# Tuning a nanobody against an NTF2 family protein

An arginine sits on one strand of the target, its positive charge close to a tyrosine and a proline-rich stretch. This is the site approached by a nanobody against a nuclear transport factor 2 (NTF2) family protein from Gammaproteobacteria. All structures and outcomes here come from computation, not from experiment.

Target sequence: MKNKLLKIPVALGLALALSACGGPAEPEQTLEERVMARWQHMIERDFEAAWEYYTPGFQQTTPREDFADDMGRRPIRWQSSNLIRSECEKESCSVWVEVEYQPVGAPGPLREMRPVRINEERWLQIEGQWWFSPT

Starting nanobody: QVQLQESGGGLVQPGGSLRLSCAASGRTDGILAMSWFRQAPGKEREFVAVADWSGDSTFYADSVQGRFTVSRDDAKNTVYLQMNSLKPEDTAVYYCAILLLTEDYAIVFYWGQGTQVTVSA

Structure prediction before any mutation:
């Protein structure tokens, strides 16, 4: 009586299974990426896109179109932004962003000024994503 | 709101000096700049000088460069205009103005009430 070892080849279809199993998981953006992405939208005056970075609770109480209309009426132009630092505790971060402004509506040579100010922002991690919490 | 209070105007002879002051009070957390403008009768209001609160920069209109000096006192939220070698052409109402970042992240520009400077023989 001769016993033979039957080896069933394990099909390593991990790459195919990952590709076929409903596509890749959406990558999460880092805190820094989302902070700077929101500011880029504010600078470009794409306020509907900026709204997507606000907490779900804010979004439920402030419709996208109302947010965009409000931001668009403000006498302000954001020119550039620079992330200074962040300080995190678990799912809550304080973020300091240096923002350069153009003084719209200012007379004469004052329109050529580019004053800067550091803005302190609150960001919350909710179900694996970072959201801007205006307060 | 922010309130601006100018002082120091008056009558002076050509070649004389005056020092203007403007104190900001109320909601002053977001000062970006404080500045001086002037308006002579029948003319448009024109820029004179600015102190940038975000840095140490100052800037002057060509007509006053070398004669006027703007300075600030951060603790008092006050801007000064030292006016030397005054000329009849400097006769105007001088307005303090403030460039302010509000807590709603808007930039607004406020005028003071003005103070009269008269340069005549």
């Amino acid at each position: 009586m001769k016993n033979k070892l039957l080896k069933i080849p394990v099909a390593l279809g991990l790459a195919l299974a990952l590709s076929a199993c409903g596509g890749p998981a959406e990558p999460e953006q880092t805190l820094e990426e989302r902070v700077m992405a929101r500011w880029q939208h504010m600078i470009e005056r794409d306020f509907e896109a900026a709204w997507e970075y606000y907490t779900p609770g804010f979004q439920q109480t402030t419709p996208r179109e109302d947010f965009a209309d409000d931001m668009g009426r403000r006498p302000i132009r954001w020119q550039s932004s620079n992330l200074i630092r962040s300080e995190c505790e678990k799912e809550s971060c304080s973020v300091w962003v240096e923002v350069e402004y153009q003084p719209v509506g200012a007379p004469g040579p004052l329109r050529e000024m580019r004053p800067v100010r550091i803005n302190e922002e609150r960001w919350l991690q909710i179900e694996g994503q970072w959201w801007f919490s205006p307060t | 709101q922010v309130q601006l209070q100018e002082s120091g105007g008056g009558l002076v002879q050509p070649g004389g000096s005056l020092r203007l002051s403007c104190a900001a009070s109320g909601r002053t957390d977001g000062i970006l700049a404080m500045s001086w403008f002037r308006q002579a009768p029948g003319k448009e209001r024109e820029f004179v000088a600015v102190a940038d609160w975000s840095g140490d920069s100052t800037f002057y209109a060509d007509s006053v460069q070398g004669r006027f000096t703007v300075s600030r006192d951060d603790a008092k939220n006050t801007v000064y205009l030292q006016m030397n070698s005054l000329k009849p052409e400097d006769t105007a109402v001088y307005y303090c103005a403030i460039l302010l970042l509000t807590e709603d992240y808007a930039i607004v520009f406020y005028w003071g009430q003005g103070t009269q400077v008269t340069v005549s023989a």

Residues are numbered sequentially along each chain, not by an antibody scheme. At the start, the nanobody's CDR3 lies across target Arg74 to Ile76, Tyr101, Pro103 and Arg117, while CDR2 and the framework cover the stretch around target Leu110 and Met113. Every mutation is in the nanobody, and each mutant is compared with the parent, the best design so far.

## CDR3 and the surface from Ile76 to Arg117

Gly30Pro in CDR1, together with Ile107Glu in CDR3, is predicted to bind worse, so the parent stays. Pro30 rests against target Arg117, which glycine only grazed, but the nanobody's Asp29 loses its backbone hydrogen bond to that arginine. Glu107 gains target Pro75 and a hydrogen bond to the Gly105 backbone, while giving up Tyr101. A charge may be unwelcome on this nonpolar patch, though neither mutation is tested alone.

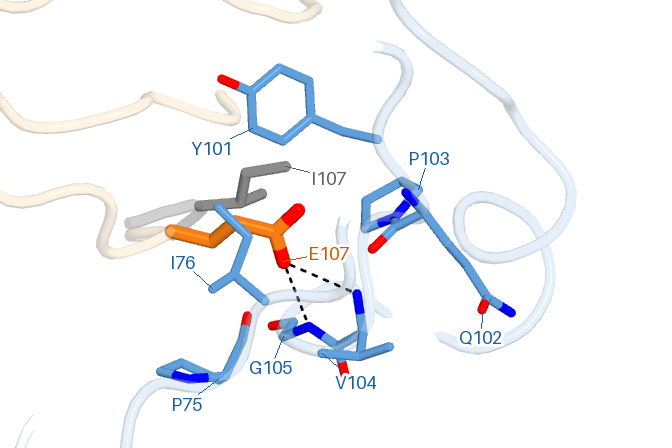
Ile107Glu near target Pro75, Ile76, Tyr101, Pro103 and Gly105, with the old side chain in gray, the new one in orange and target residues in blue. The close-ups each come from a single predicted structure, whose polar contacts are dashed; the text follows the consensus of the predictions, so the two can differ.

The CDR3 pair Ala106Trp and Ile107Leu ranks far higher and becomes the parent. Alanine touched only target Pro75, whereas the broad tryptophan ring also covers Arg73 and Arg74. Leu107 keeps target Ile76 and Pro103, trading Tyr101 for Pro75, Gly105 and Ala106. Nearby, the nanobody's Tyr105 reaches target Trp39 and Trp78, and Thr102 takes over from Asp29 in making a backbone hydrogen bond to Arg117. Fuller coverage plausibly explains the gain, which belongs to the pair.

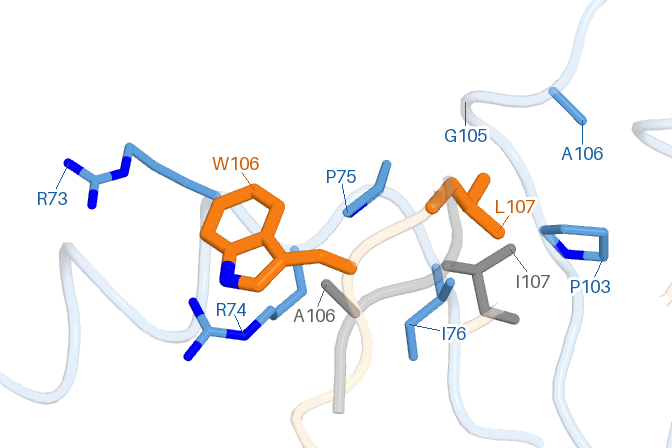
Ala106Trp and Ile107Leu beside target Arg73 to Ile76, Pro103, Gly105 and Ala106.

With Thr102Ser in CDR3, the mutant ranks lower and is dropped. The backbone hydrogen bond to target Arg117 survives, so the contacts do not explain the loss. Threonine's branched side chain may help hold the loop in shape.

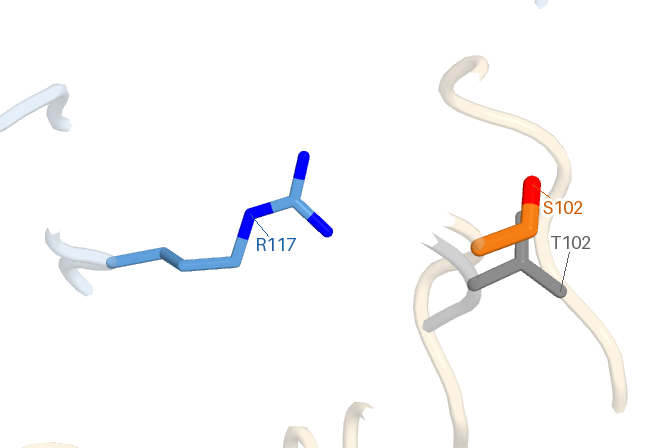
Thr102Ser next to target Arg117.

Tyr105Asp, also in CDR3, is predicted to bind better and is carried forward. The tyrosine spread over target Trp39, Arg74, Ile76, Trp78, Tyr101, Arg117 and Asn119, hydrogen-bonding to the last. Aspartate covers less, but it forms a salt bridge with Arg117 and hydrogen bonds with Trp78 and Tyr101 while still touching Ile76. A carboxylate matched to these donors appears to be worth more than a large ring.

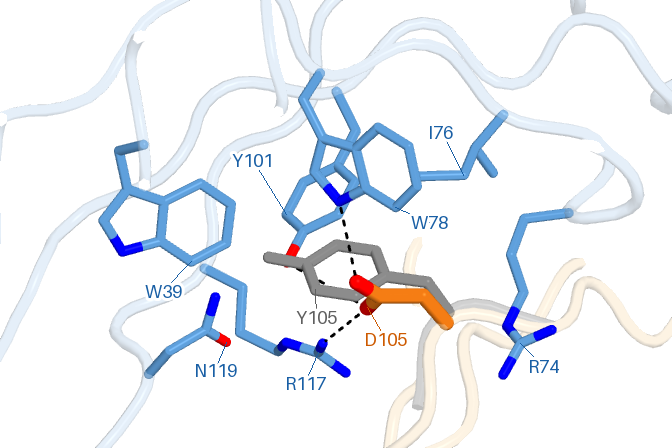
Tyr105Asp among target Trp39, Arg74, Ile76, Trp78, Tyr101, Arg117 and Asn119.

## CDR1 and CDR2 beside Met113 and Pro115

Leu32Ile in CDR1 leaves the ranking essentially unchanged, and the parent keeps leucine. Both isomers lie against target Pro115, which seems indifferent to where the side chain branches.

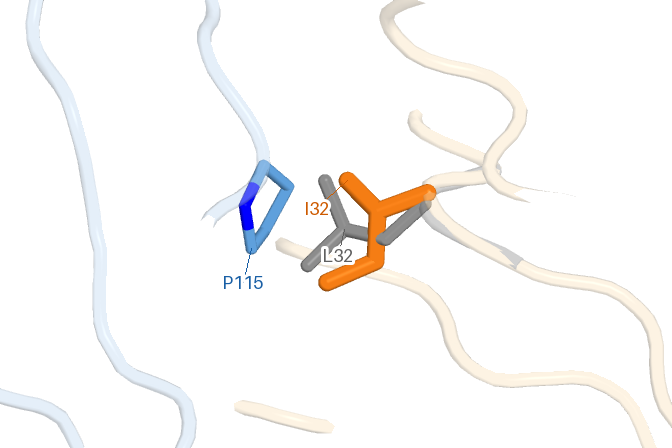
Leu32Ile beside target Pro115.

Combining Asp52Asn and Ser57Glu in CDR2 makes no real difference to predicted binding, and neither is kept. Residue 52 shifts from target Met113 to Pro115, and Glu57 brushes Arg114, where serine had no lasting partner. Target Leu110 gains the nanobody's Phe47 and Leu99 but loses Phe109. The contacts are reshuffled without a new salt bridge.

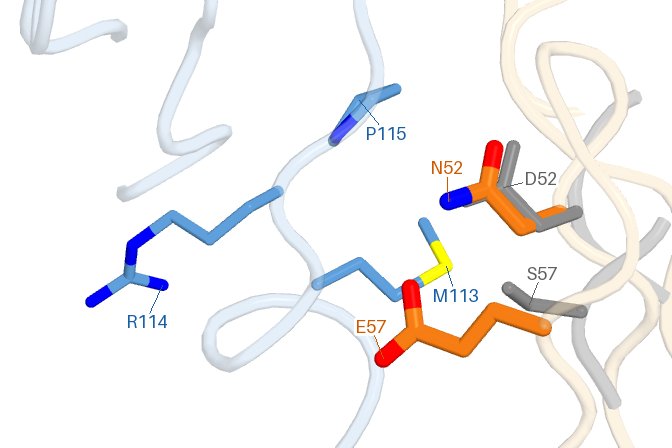
Asp52Asn and Ser57Glu near target Met113, Arg114 and Pro115.

Ser57Glu on its own ranks level with the parent, which stays. Neither side chain holds a steady contact with the target. This also suggests that Asp52Asn was close to neutral in the previous mutant.

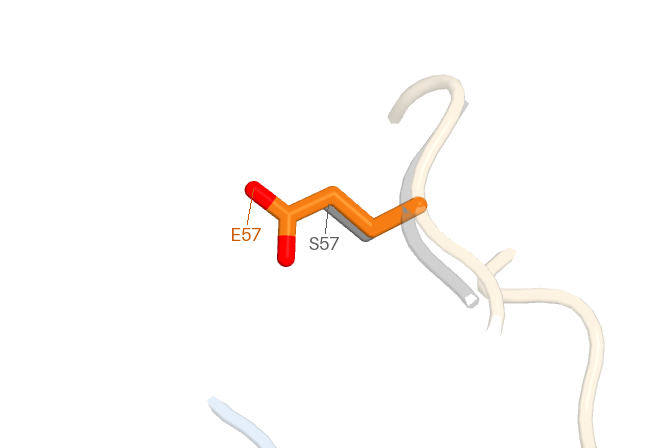
Ser57Glu, with no target residue close enough to be drawn.

Asp52Tyr is predicted to bind far worse and is discarded. Tyrosine touches target Met113 as aspartate did, and the nanobody's Phe47 gains Leu110, but Ser54 no longer nestles against target Pro115 and Val116. The bulky ring probably pushes this part of CDR2 out of place.

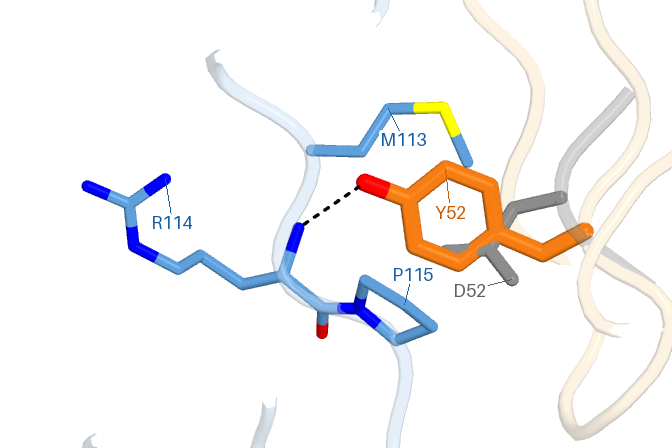
Asp52Tyr near target Met113, Arg114 and Pro115.

## Around the Val116 and Arg117 strand

The CDR3 mutant Leu101Arg ranks far lower, leaving the parent in place. Leucine lay against target Tyr101 and Arg117, with a backbone hydrogen bond to the latter. Arginine reaches target Ile76 and hydrogen-bonds to Tyr101 and Asn119, but brings its positive charge close to Arg117. The nanobody's Thr102 loses its bond to Arg117, and Asp105 loses its hold on Tyr101. Repulsion and a disturbed network likely outweigh the new contacts, including those CDR1 makes with Arg117.

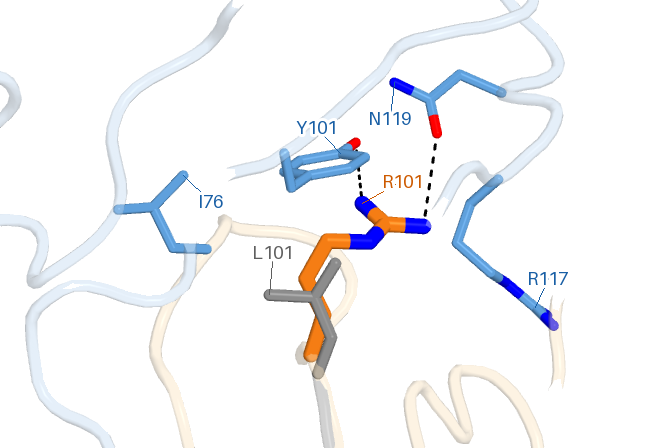
Leu101Arg among target Ile76, Tyr101, Arg117 and Asn119.

Ser54Ala in CDR2 is predicted to bind worse and is not kept. Serine fits against target Pro115 and Val116 and hydrogen-bonds to the Val116 backbone. Alanine only skims Val116, which points to the hydroxyl as a small but useful anchor.

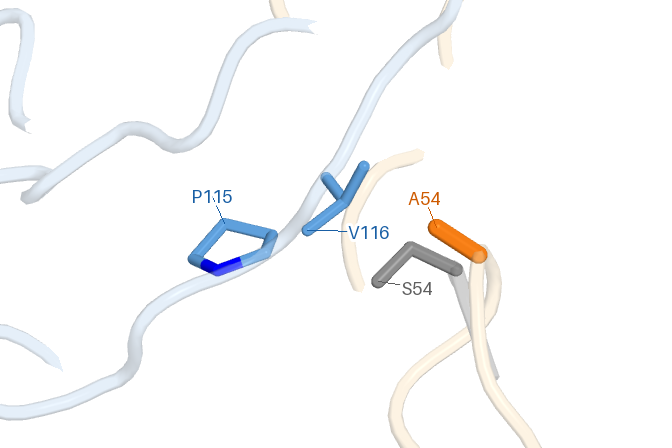
Ser54Ala beside target Pro115 and Val116.

Pairing Asp52Asn in CDR2 with Thr102Gly in CDR3 gives a mutant that ranks far lower and is set aside. Residue 52 still touches target Met113, residue 102 keeps its backbone bond to Arg117, and the nanobody's Phe37 gains target Pro107. These contacts offer no explanation. Since Asp52Asn looked harmless earlier, a loop loosened by glycine is the likelier cause.

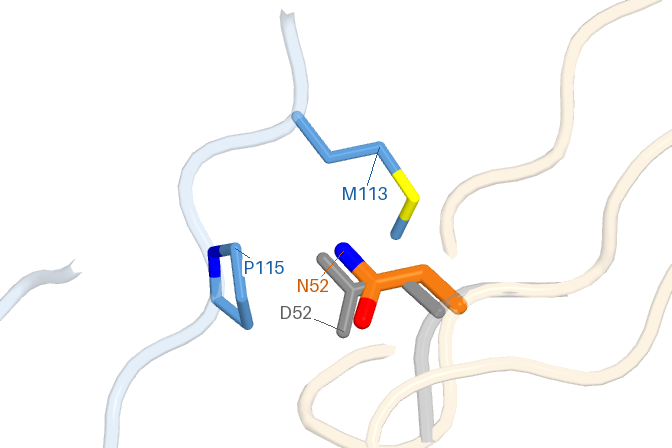
Asp52Asn near target Met113 and Pro115.

Asp29Ser in CDR1 with Thr102Gly also leaves the parent standing, as it is predicted to bind worse. Residue 29 has no stable partner in either form, the backbone bond from 102 to target Arg117 persists, and the nanobody's Phe47 gains Leu110. Every mutant lacking Thr102 has fallen behind, consistent with a role in shaping the loop, although glycine is never tested alone.

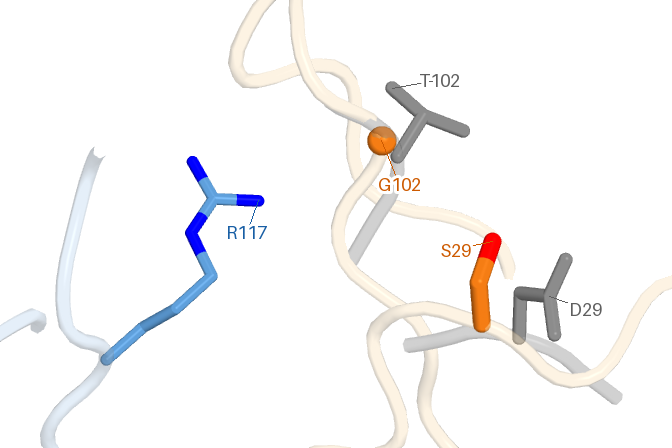
Thr102Gly and Asp29Ser, shown with target Arg117.

Asp105Ile in CDR3 ranks far lower, so aspartate remains. Isoleucine still touches target Ile76 and Trp78, but it can make neither the salt bridge with Arg117 nor the hydrogen bonds with Trp78 and Tyr101. Nonpolar contact seems a poor substitute here.

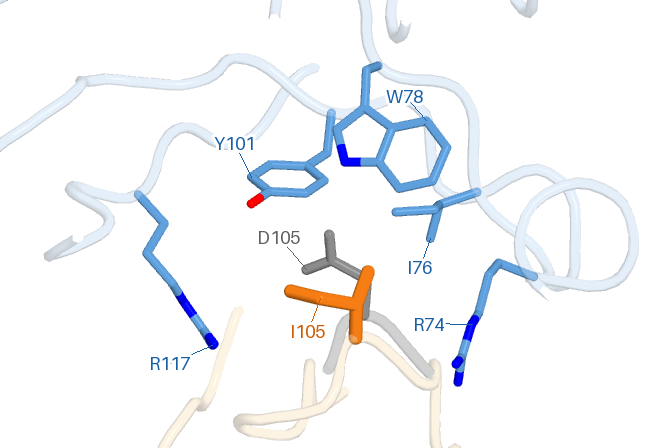
Asp105Ile among target Arg74, Ile76, Trp78, Tyr101 and Arg117.

## The Leu110 patch and the Arg74 loop

Ala33Ile in CDR1 plus Leu99Val in CDR3 is predicted to bind worse, and both are dropped. Ile33 adds target Leu110 to its Met113 contact, but the shorter Val99 lets go of Pro103 and Ala106 and only grazes Leu110. The nanobody's Phe109 moves off Leu110 toward target Gly105 and Ala106. Crowding at 33 or lost reach at 99 could each be responsible.

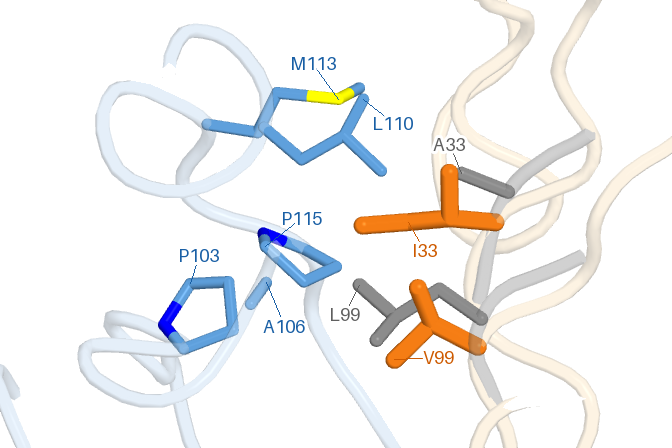
Ala33Ile and Leu99Val near target Pro103, Ala106, Leu110, Met113 and Pro115.

The CDR3 mutant carrying Trp106Leu and Phe109Asn ranks lower and goes no further. Leu106 keeps target Arg74 but loses Arg73 and Pro75, while Asn109 keeps Pro107 but loses Leu110. The nanobody's Phe37 and Trp111 close in on Pro107, and Phe47 on Leu110, apparently without making up for the missing rings.

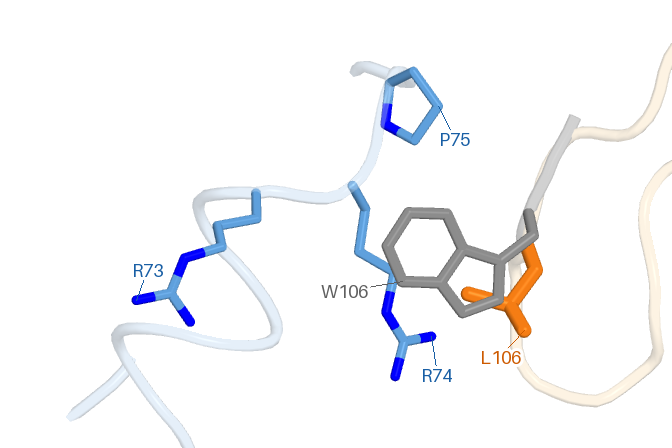
Trp106Leu beside target Arg73, Arg74 and Pro75.

For Asp105His in CDR3, predicted binding is far worse, and the parent is retained. Histidine touches target Arg74, Ile76, Trp78 and Tyr101, yet the hydrogen bonds and the Arg117 salt bridge are gone. As with tyrosine and isoleucine, filling the space does not seem to replace the negative charge.

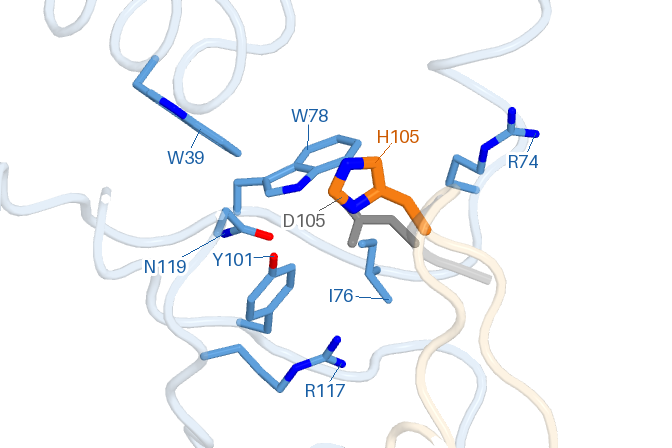
Asp105His among target Trp39, Arg74, Ile76, Trp78, Tyr101, Arg117 and Asn119.

Val50Pro in CDR2 ranks far lower and is rejected. Valine bridged target Leu110 and Met113, whereas proline keeps no steady contact. The nanobody's Phe47 picks up Leu110, but Ser54 loses target Pro115 and Asp105 loses Tyr101. Such distant effects suggest that proline distorts the backbone and shifts the fit.

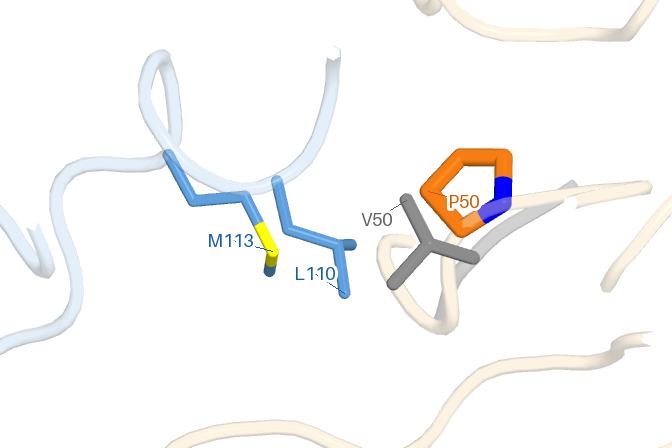
Val50Pro near target Leu110 and Met113.

Phe109Leu in CDR3 is predicted to bind about as well as the parent, which keeps phenylalanine. Leucine holds target Pro107 but not Leu110, while the nanobody's Asp52 gains Pro115 and Asp105 gains Arg74. An aromatic ring appears to be optional at this position.

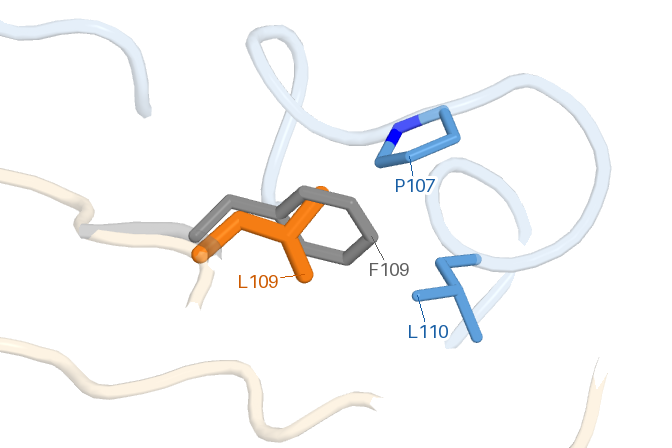
Phe109Leu beside target Pro107 and Leu110.

## The whole interface

The best design carries Tyr105Asp, Ala106Trp and Ile107Leu. It ranks far higher than the starting nanobody, and its interface is predicted with confidence.

Final nanobody: QVQLQESGGGLVQPGGSLRLSCAASGRTDGILAMSWFRQAPGKEREFVAVADWSGDSTFYADSVQGRFTVSRDDAKNTVYLQMNSLKPEDTAVYYCAILLLTEDDWLVFYWGQGTQVTVSA

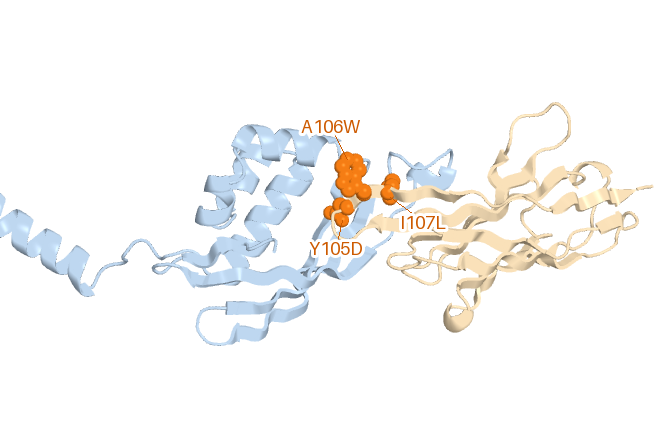
The final complex, with the target in pale blue, the nanobody in pale orange and the side chains that differ from the start as orange spheres.

The predictions favor a CDR3 that combines charge matching with nonpolar cover. Aspartate at nanobody position 105 meets target Arg117, Trp78 and Tyr101, outranking tyrosine, isoleucine and histidine. Tryptophan at 106 and leucine at 107, favored as a pair, cover target Arg73 to Ile76 and Pro103. Leucine at 101 and threonine at 102 hold Arg117 through backbone hydrogen bonds.

In CDR2, the predictions favor valine at 50 against target Leu110 and Met113, a compact side chain at 52, and a serine hydroxyl at 54 for the Val116 backbone. Nanobody positions 32, 57 and 109 tolerate the single substitutions tried. The changes to avoid are a positive charge at 101 beside target Arg117, loss of the carboxylate at 105, a bulky ring at 52, proline at 50, and trimming the side chains at 54 or 102.